# Reading a minibinder interface on Cu-Zn superoxide dismutase

The surface covered here is a patch of beta strands and neighbouring loops on a eukaryotic Cu-Zn superoxide dismutase, offering both nonpolar and charged groups. The binder is a helical protein of 63 residues. All structures and effects come from computation, and none from experiment.

Target sequence: MSLKAVALISSFSGDNNVRGSIHFVQETNGSTTTTHVKGRITGLSPGLHGFHIHALGDTTNGCNSTGPHFNPLKKDHGSPMDKVRHAGDLGNVVAGPDGVAEVSIKDNQIPLVGPHSILGRAIVVHADPDDLGRGGHELSKSTGNAGARVGCGIIGLQSSV

Starting binder: QQQEEEFDDENYTEEEFEEFMEALGGNTQAIKAFKKYGKKFFRLVFRRFLAKRRRKKGRKDYQ

Backbone model:
């Protein structure tokens, strides 16, 4: 059985028009659970943008109330490929010259069930590139120095219709 | 979809290029992006990436 979730991304700001939809489909093959993350984000400046799950699905203060990166194992920030990473560390998305990012990610640390479920948390897209913990900046091991949260959405269960 | 012309004229290290490829999501994802958007676009993105990295390290661009 595949579980499905969705987040509708909004800027929560009058200064930009970042919008998108991100779909999460969980599949379990034997002992391995993989979540497929697919979607489209518009209104981004061309280039790389940090892309993370944050701990709180709280948009009462726009994207600023979504808390830190989802990090249930209390590790430093890293790339999706690192052993040491936040569970929410999904790397970067690429926006083309038209400001559109097509998202297609597979990850095994962001399940839709269990104690580390991402349901009710937030997906956040950032202004700047995530340095993947390698930038040598004071923020590299916490946020990847990815800058402001320019769009976010609460991750909820998706309708089957 | 070839990147060698633009990058052969840049003063960058192998490590810096590899970090950029990782930031794009690894070689497979980077190749797809290069084919979709073209190498001139990614030369500009790469230059911005390098400028940010060299400034953030607080050094004279690795001397």

Each design adds substitutions to the best binder so far, called the current lead, and is compared with it. Substitutions always refer to the binder.

## The strands and their flanking loops

What does Q29Y+R53N do to the starting binder?

Prediction: Binding is greatly reduced. In a shifted pose, the helix 3 tyrosine lies against target E102, V103 and S104, where glutamine only grazed S104. On helix 4, the shorter asparagine loses arginine's hydrogen bond to the backbone of target D131 and its packing on G135, a loss that may outweigh the gain.

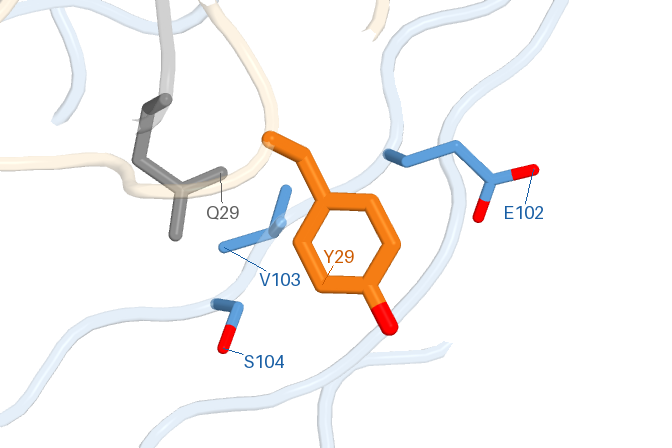
Q29Y by target E102, V103 and S104, with the old binder laid onto the new pose, the old side chain gray, the new one orange and target residues blue. Here and below, any dashes link polar atoms that lie close in one sampled model; the discussion ignores those that don't recur across predictions.

How does A23W+F41Y compare?

Prediction: Binding is essentially unchanged, so the starting binder remains the current lead. Binder Y41 keeps the ring's contacts with target P46, G96 and P97 and adds hydrogen bonds to the G47 and A95 backbone. On helix 2, tryptophan trades a backbone bond to target N92 for packing on D128 and P129. The pose shifts and binder F20 leaves target L48, so gains and losses may cancel.

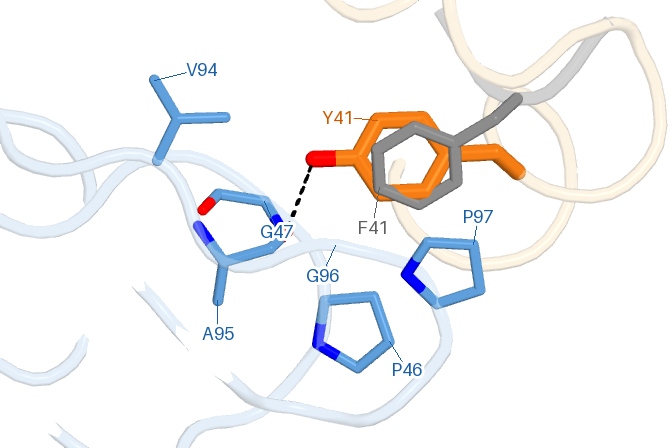
F41Y among target P46, G47, A95, G96 and P97.

## Helix 2, the R134 loop and the binder's tail

What follows from E10I+E19L?

Prediction: Binding is improved, and this design becomes the current lead. Neither glutamate had a steady target contact, and the loop isoleucine has none either. On helix 2, however, leucine now rests against target R134, whose long hydrocarbon stem can suit a nonpolar partner. Binder F49 also gains target P129. Leucine is the likelier contributor, though it is not tested alone.

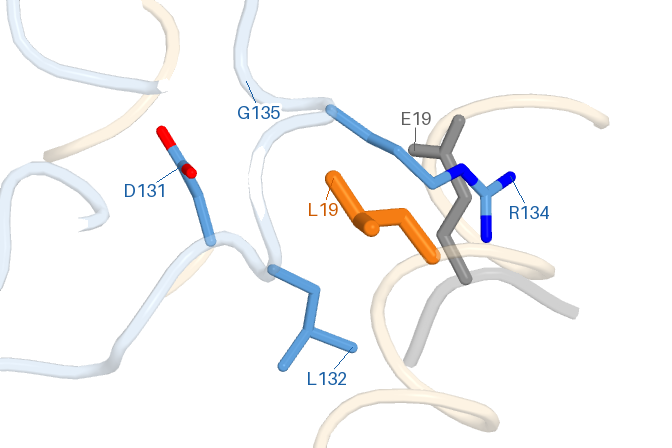
E19L beside target D131, L132, R134 and G135.

What is the effect of F41L+F42L+Q63R?

Prediction: The pose moves and binding is greatly reduced. On helix 4, the leucines cover less than the rings did: position 41 loses target P46, and position 42 loses target V94. The terminal arginine gives up all of glutamine's contacts, including hydrogen bonds to target T143, A146 and G147. Any of these losses could matter.

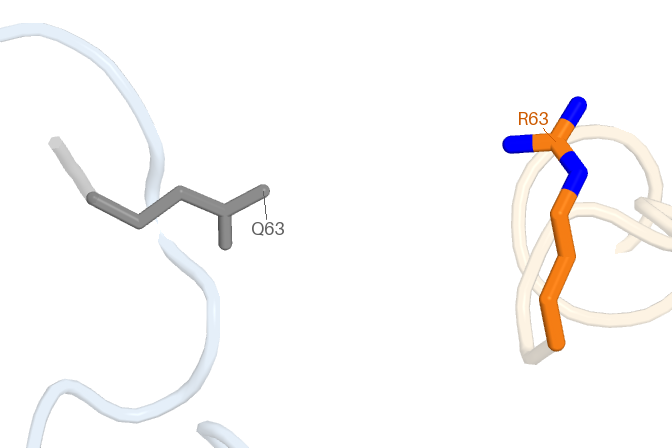
Q63R, with the old binder laid onto the new pose and no target residue near enough to draw.

Where does E22P+K57L leave binding?

Prediction: It is reduced. Proline removes the salt bridge from binder E22 to target R134 and, lacking a backbone NH, may disturb helix 2. At position 57, leucine only brushes target G135 and G136, much as lysine brushed H137.

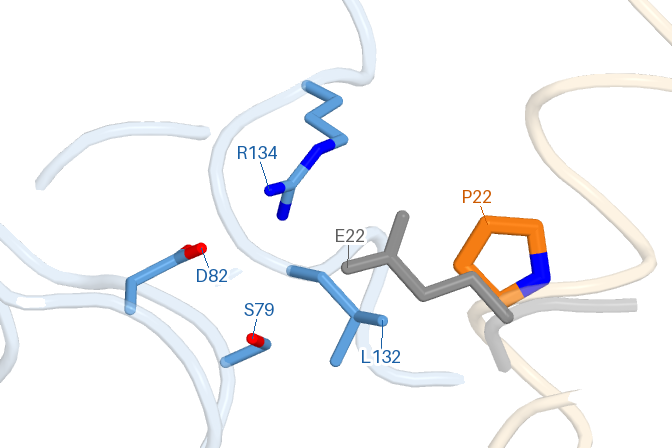
E22P near target D82, L132 and R134.

How does L24K+Y37M+Y62P fare?

Prediction: Binding is greatly reduced, and no reliable pose emerges. In the current lead, binder L24 sits against target L48, binder Y37 covers target V94, G96 and P97, and binder Y62 touches target N64 and bonds through its backbone to R149. A charge at a nonpolar contact and two missing rings are all plausible causes.

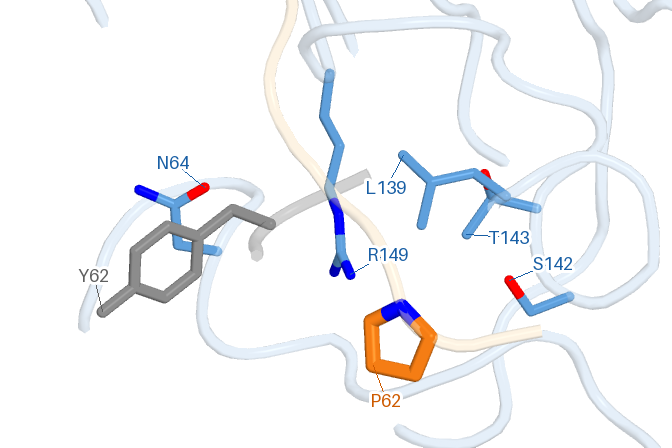
Y62P near target N64, T143 and R149, with the variant laid onto the earlier pose.

What happens with E22P+A51R?

Prediction: This pair greatly reduces binding. The salt bridge to target R134 disappears again, while position 51 on helix 4 has no steady contact with either side chain. The pose shifts, separating binder F20 from target L48. Proline is the shared suspect in both E22P designs, but the contacts do not clearly explain the larger drop here.

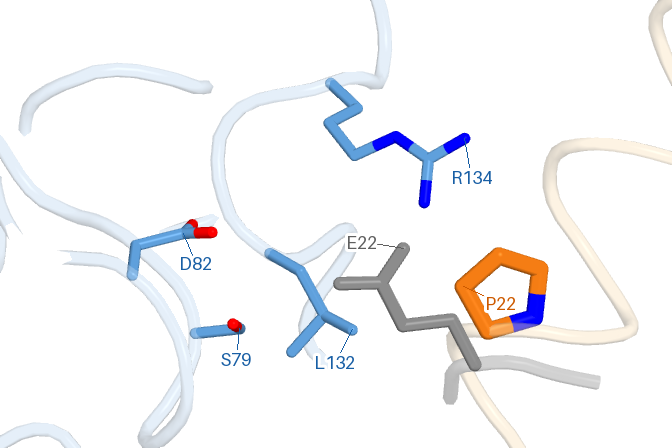
E22P with target S79, D82, L132 and R134.

## Helix 4 and its neighbours

What does L24I+K52I+K57L bring?

Prediction: Binding is improved, making this the current lead. Binder I24 keeps the contact with target L48. Binder I52 gives up lysine's salt bridge to target D128 and hydrogen bond to the N145 backbone, and lies against D128 and P129. Binder L57 settles on target H137. In the shifted pose, binder N27 bonds to the backbone of target N92, and binder A30 meets target V94. Better nonpolar fit may explain the gain, but no single substitution can take the credit.

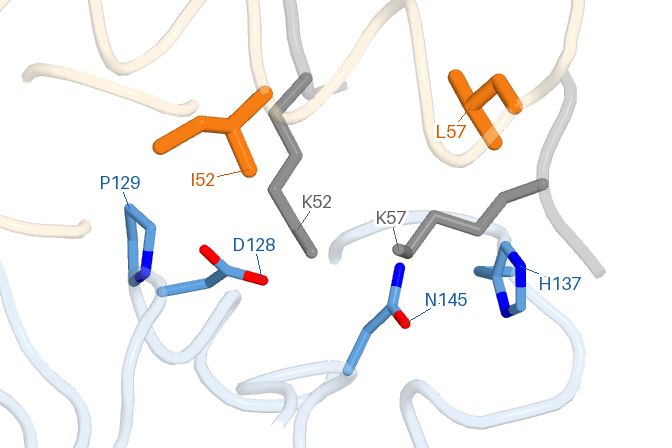
K52I+K57L by target D128, P129, H137 and N145.

What comes of E15K+L44A?

Prediction: A large reduction in binding, with no dependable pose. Binder E15 on helix 2 has no steady target contact, and L44 on helix 4 only skims target P46, so the interface offers little explanation. The charge reversal or the smaller side chain may unsettle the binder's own fold.

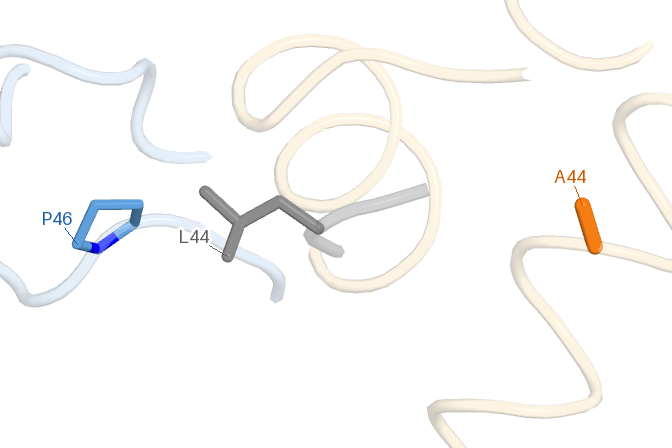
L44A near target P46, with the variant laid onto the earlier pose.

And what of L44A+K60P?

Prediction: Binding is again greatly reduced, and the pose is uncertain. Binder K60, in the tail, makes no lasting target contact. The shared L44A suggests that leucine helps support the helices, although alanine is never tested alone.

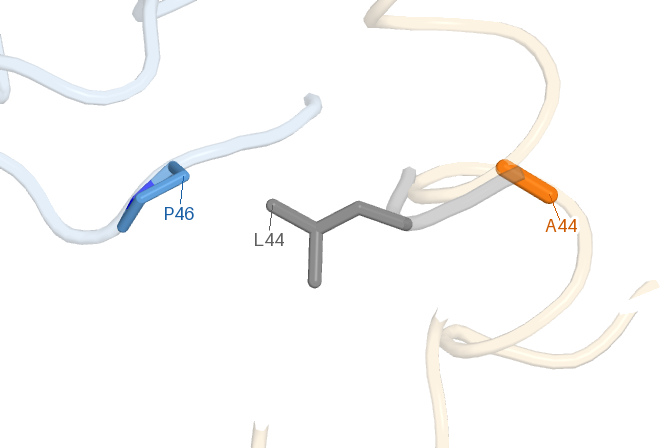
L44A beside target P46.

How does binding respond to Q29M+D61N?

Prediction: It is about the same, and the current lead stays. Methionine keeps glutamine's contact with target S104 and adds E102, while tail position 61 remains free of steady contacts. Binder K56 loses its packing on target D128, which may offset the addition.

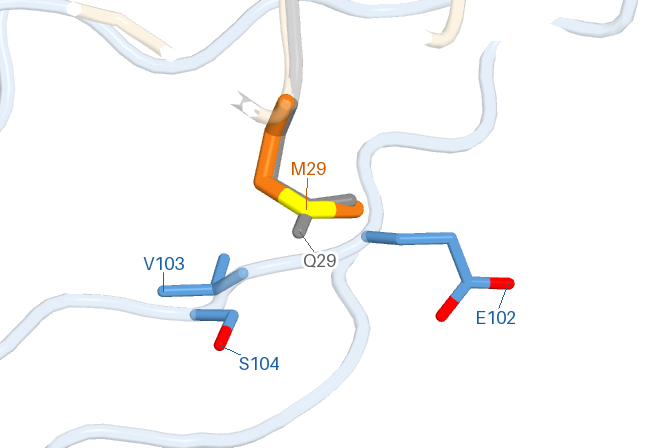
Q29M against target E102, V103 and S104.

What results from L19E+A23F+Q29A?

Prediction: Binding is greatly reduced. Glutamate abandons leucine's contact with target R134 despite its opposite charge, and alanine loses target S104. Phenylalanine reaches target L48, P129 and D131, but the pose shifts. Binder E22 loses its salt bridge, I24 leaves target L48, and N27 loses its bond to target N92. The new contacts seem to come at the expense of established ones.

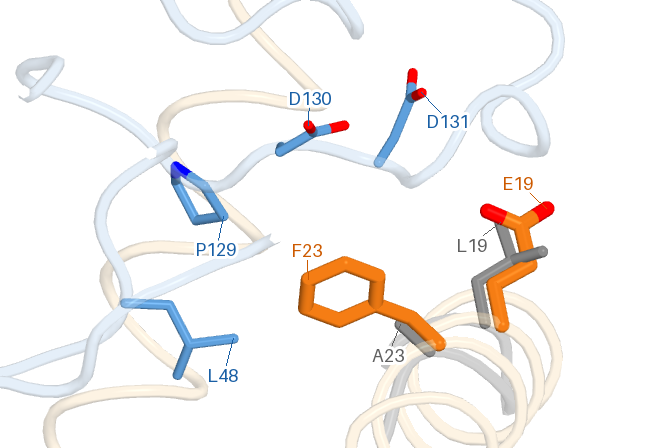
A23F+L19E near target L48, P129, D130 and D131, with the old binder laid onto the new pose.

## Around target V94 and D128

What difference does A33V+K40S make?

Prediction: Binding is effectively unchanged, and neither substitution is kept. Valine on helix 3 meets target V94 just as alanine did, and position 40 has no steady contact before or after. Binder F41 exchanges target V94 for P46. Position 33 appears to have room for either small nonpolar residue.

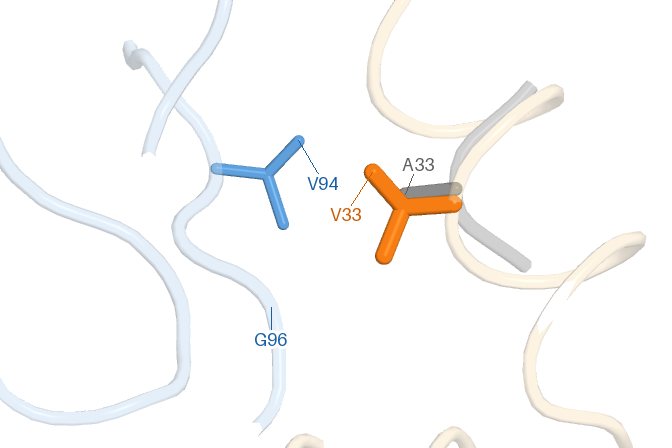
A33V next to target V94 and G96.

How does L19F+K56H perform?

Prediction: Binding is greatly reduced, even though phenylalanine extends leucine's contact from target R134 to D131 and G135. On helix 4, histidine still hydrogen bonds to target D128 and N145, but lysine's salt bridge to D128 and backbone bond to H137 are gone. A shorter, mostly neutral side chain may suit this acidic site poorly, though phenylalanine could share the blame.

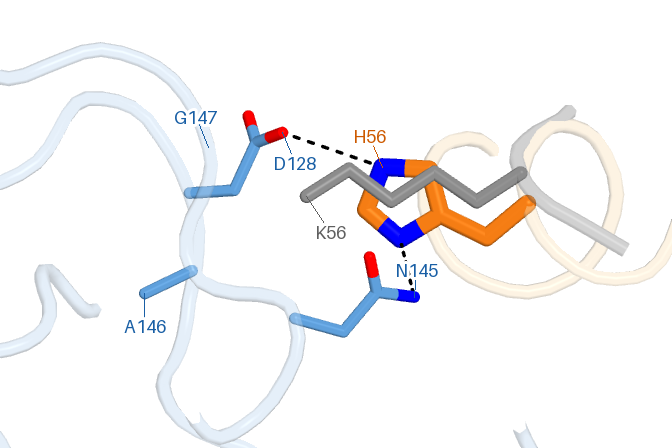
K56H among target D128, N145, A146 and G147.

What does Y37F+F41P+L44G do?

Prediction: Binding is greatly reduced, with no trustworthy pose. In the current lead, binder Y37 touches target P97, binder F41 covers target V94, G96 and P97, and binder L44 lies at the edge of target P46. Proline removes the ring at 41, and both proline and glycine tend to destabilize helices, so helix 4 may be disrupted.

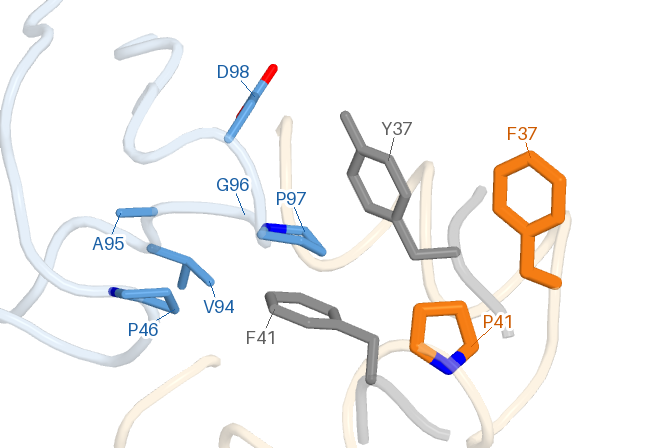
F41P+Y37F facing target P46, V94, G96 and P97.

What is expected of A33G+K56R?

Prediction: Here binding is greatly reduced. Glycine loses alanine's contact with target V94, and binder F41 also leaves V94. Arginine preserves the salt bridge to target D128 and the contacts with N145, but, like histidine, lacks the backbone bond to H137. The cost could lie in that bond, the thinner cover on V94 or a looser helix 3.

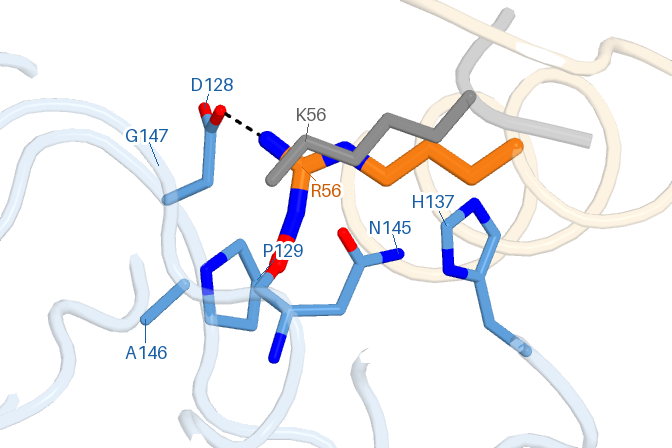
K56R by target D128, H137 and N145.

How does M21L+L44E+I52K turn out?

Prediction: Binding is reduced. Lysine regains the salt bridge to target D128 and the bond to the N145 backbone, but loses isoleucine's contact with P129. Neither binder L21 on helix 2 nor E44 has a steady target contact. The restored salt bridge is evidently not enough, although removing L44 may account for the drop.

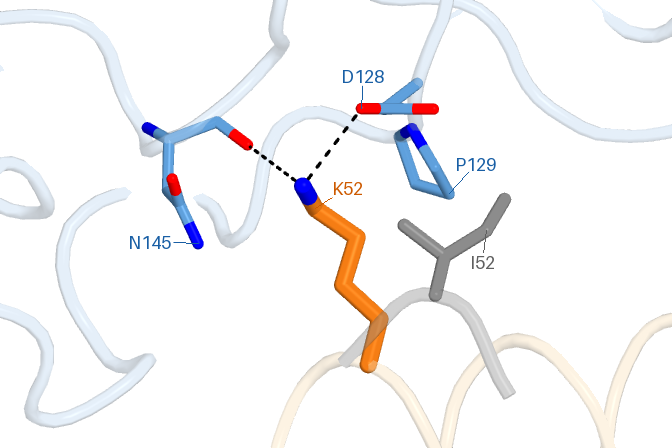
I52K beside target D128, P129 and N145.

What is the outcome of A30G+F41M?

Prediction: The pair reduces binding. Without alanine's methyl group, position 30 only grazes target V94. Methionine retains target V94 and G96 but misses P97, whose ring is a natural partner for an aromatic side chain. New hydrogen bonds from binder N27 and Q29 to the target backbone apparently do not compensate.

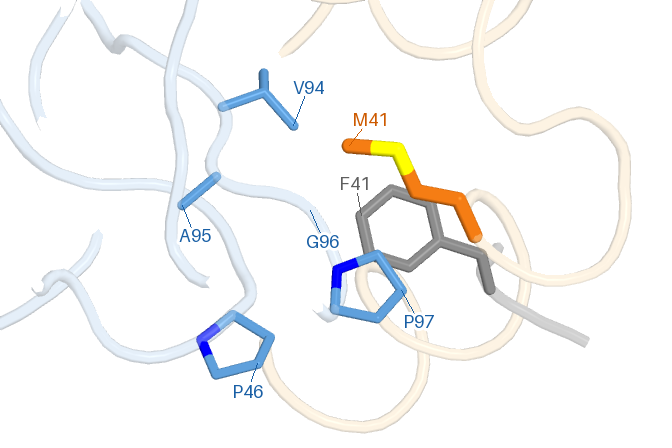
F41M near target V94, G96 and P97.

What does Q2T+Q29M change?

Prediction: Binding stays roughly unchanged, so neither substitution is carried forward. Position 2 on helix 1 has no steady target contact either way. Methionine again adds target E102 to the S104 contact without evident benefit, suggesting that glutamine and methionine serve about equally.

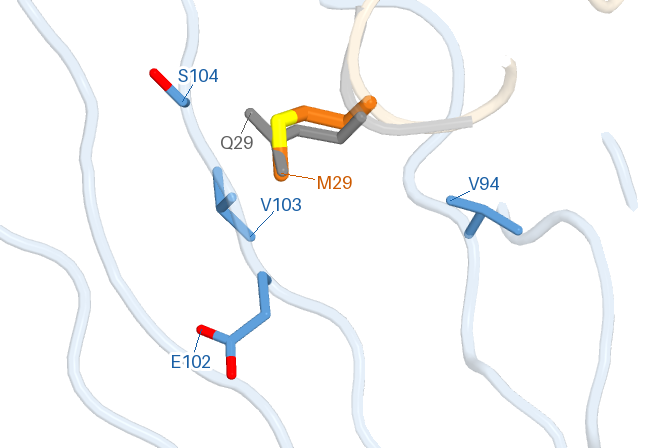
Q29M with target V94, E102, V103 and S104.

## What this target wants from a binder

The best design overall is E10I+E19L+L24I+K52I+K57L, with improved predicted binding over the start and a confidently modelled interface.

Final binder: QQQEEEFDDINYTEEEFELFMEAIGGNTQAIKAFKKYGKKFFRLVFRRFLAIRRRKLGRKDYQ

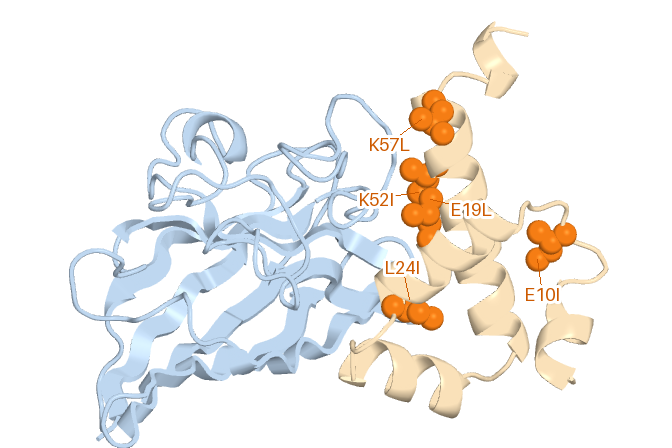
The final complex, with the target pale blue, the binder pale orange and side chains that differ from the start as orange spheres.

Because substitutions come in groups, the preferences at single positions are inferences. The predictions favor nonpolar cover along the strands: binder F20 and I24 on target L48, small side chains at binder 30 and 33 on target V94, and aromatic rings at binder 37 and 41 by target P97. Binder N27 adds a hydrogen bond to the backbone of target N92.

On the loops, they favor a mix of packing and charge. Binder L19 and E22 meet target R134 with a nonpolar contact and a salt bridge. Binder F49 and I52 cover target P129, and binder L57 rests on target H137. Lysine at binder 56 links target D128, H137 and N145, while binder R48 and R53 bond to the target backbone at P46 and G135.

The predictions argue against proline or glycine in the helices, nonaromatic residues at binder 41, and histidine or arginine at 56. They also favor keeping binder L44, slight as its target contact is. Added bulk at binder 19, 23 or 29 makes more contacts, but none of those designs improves predicted binding.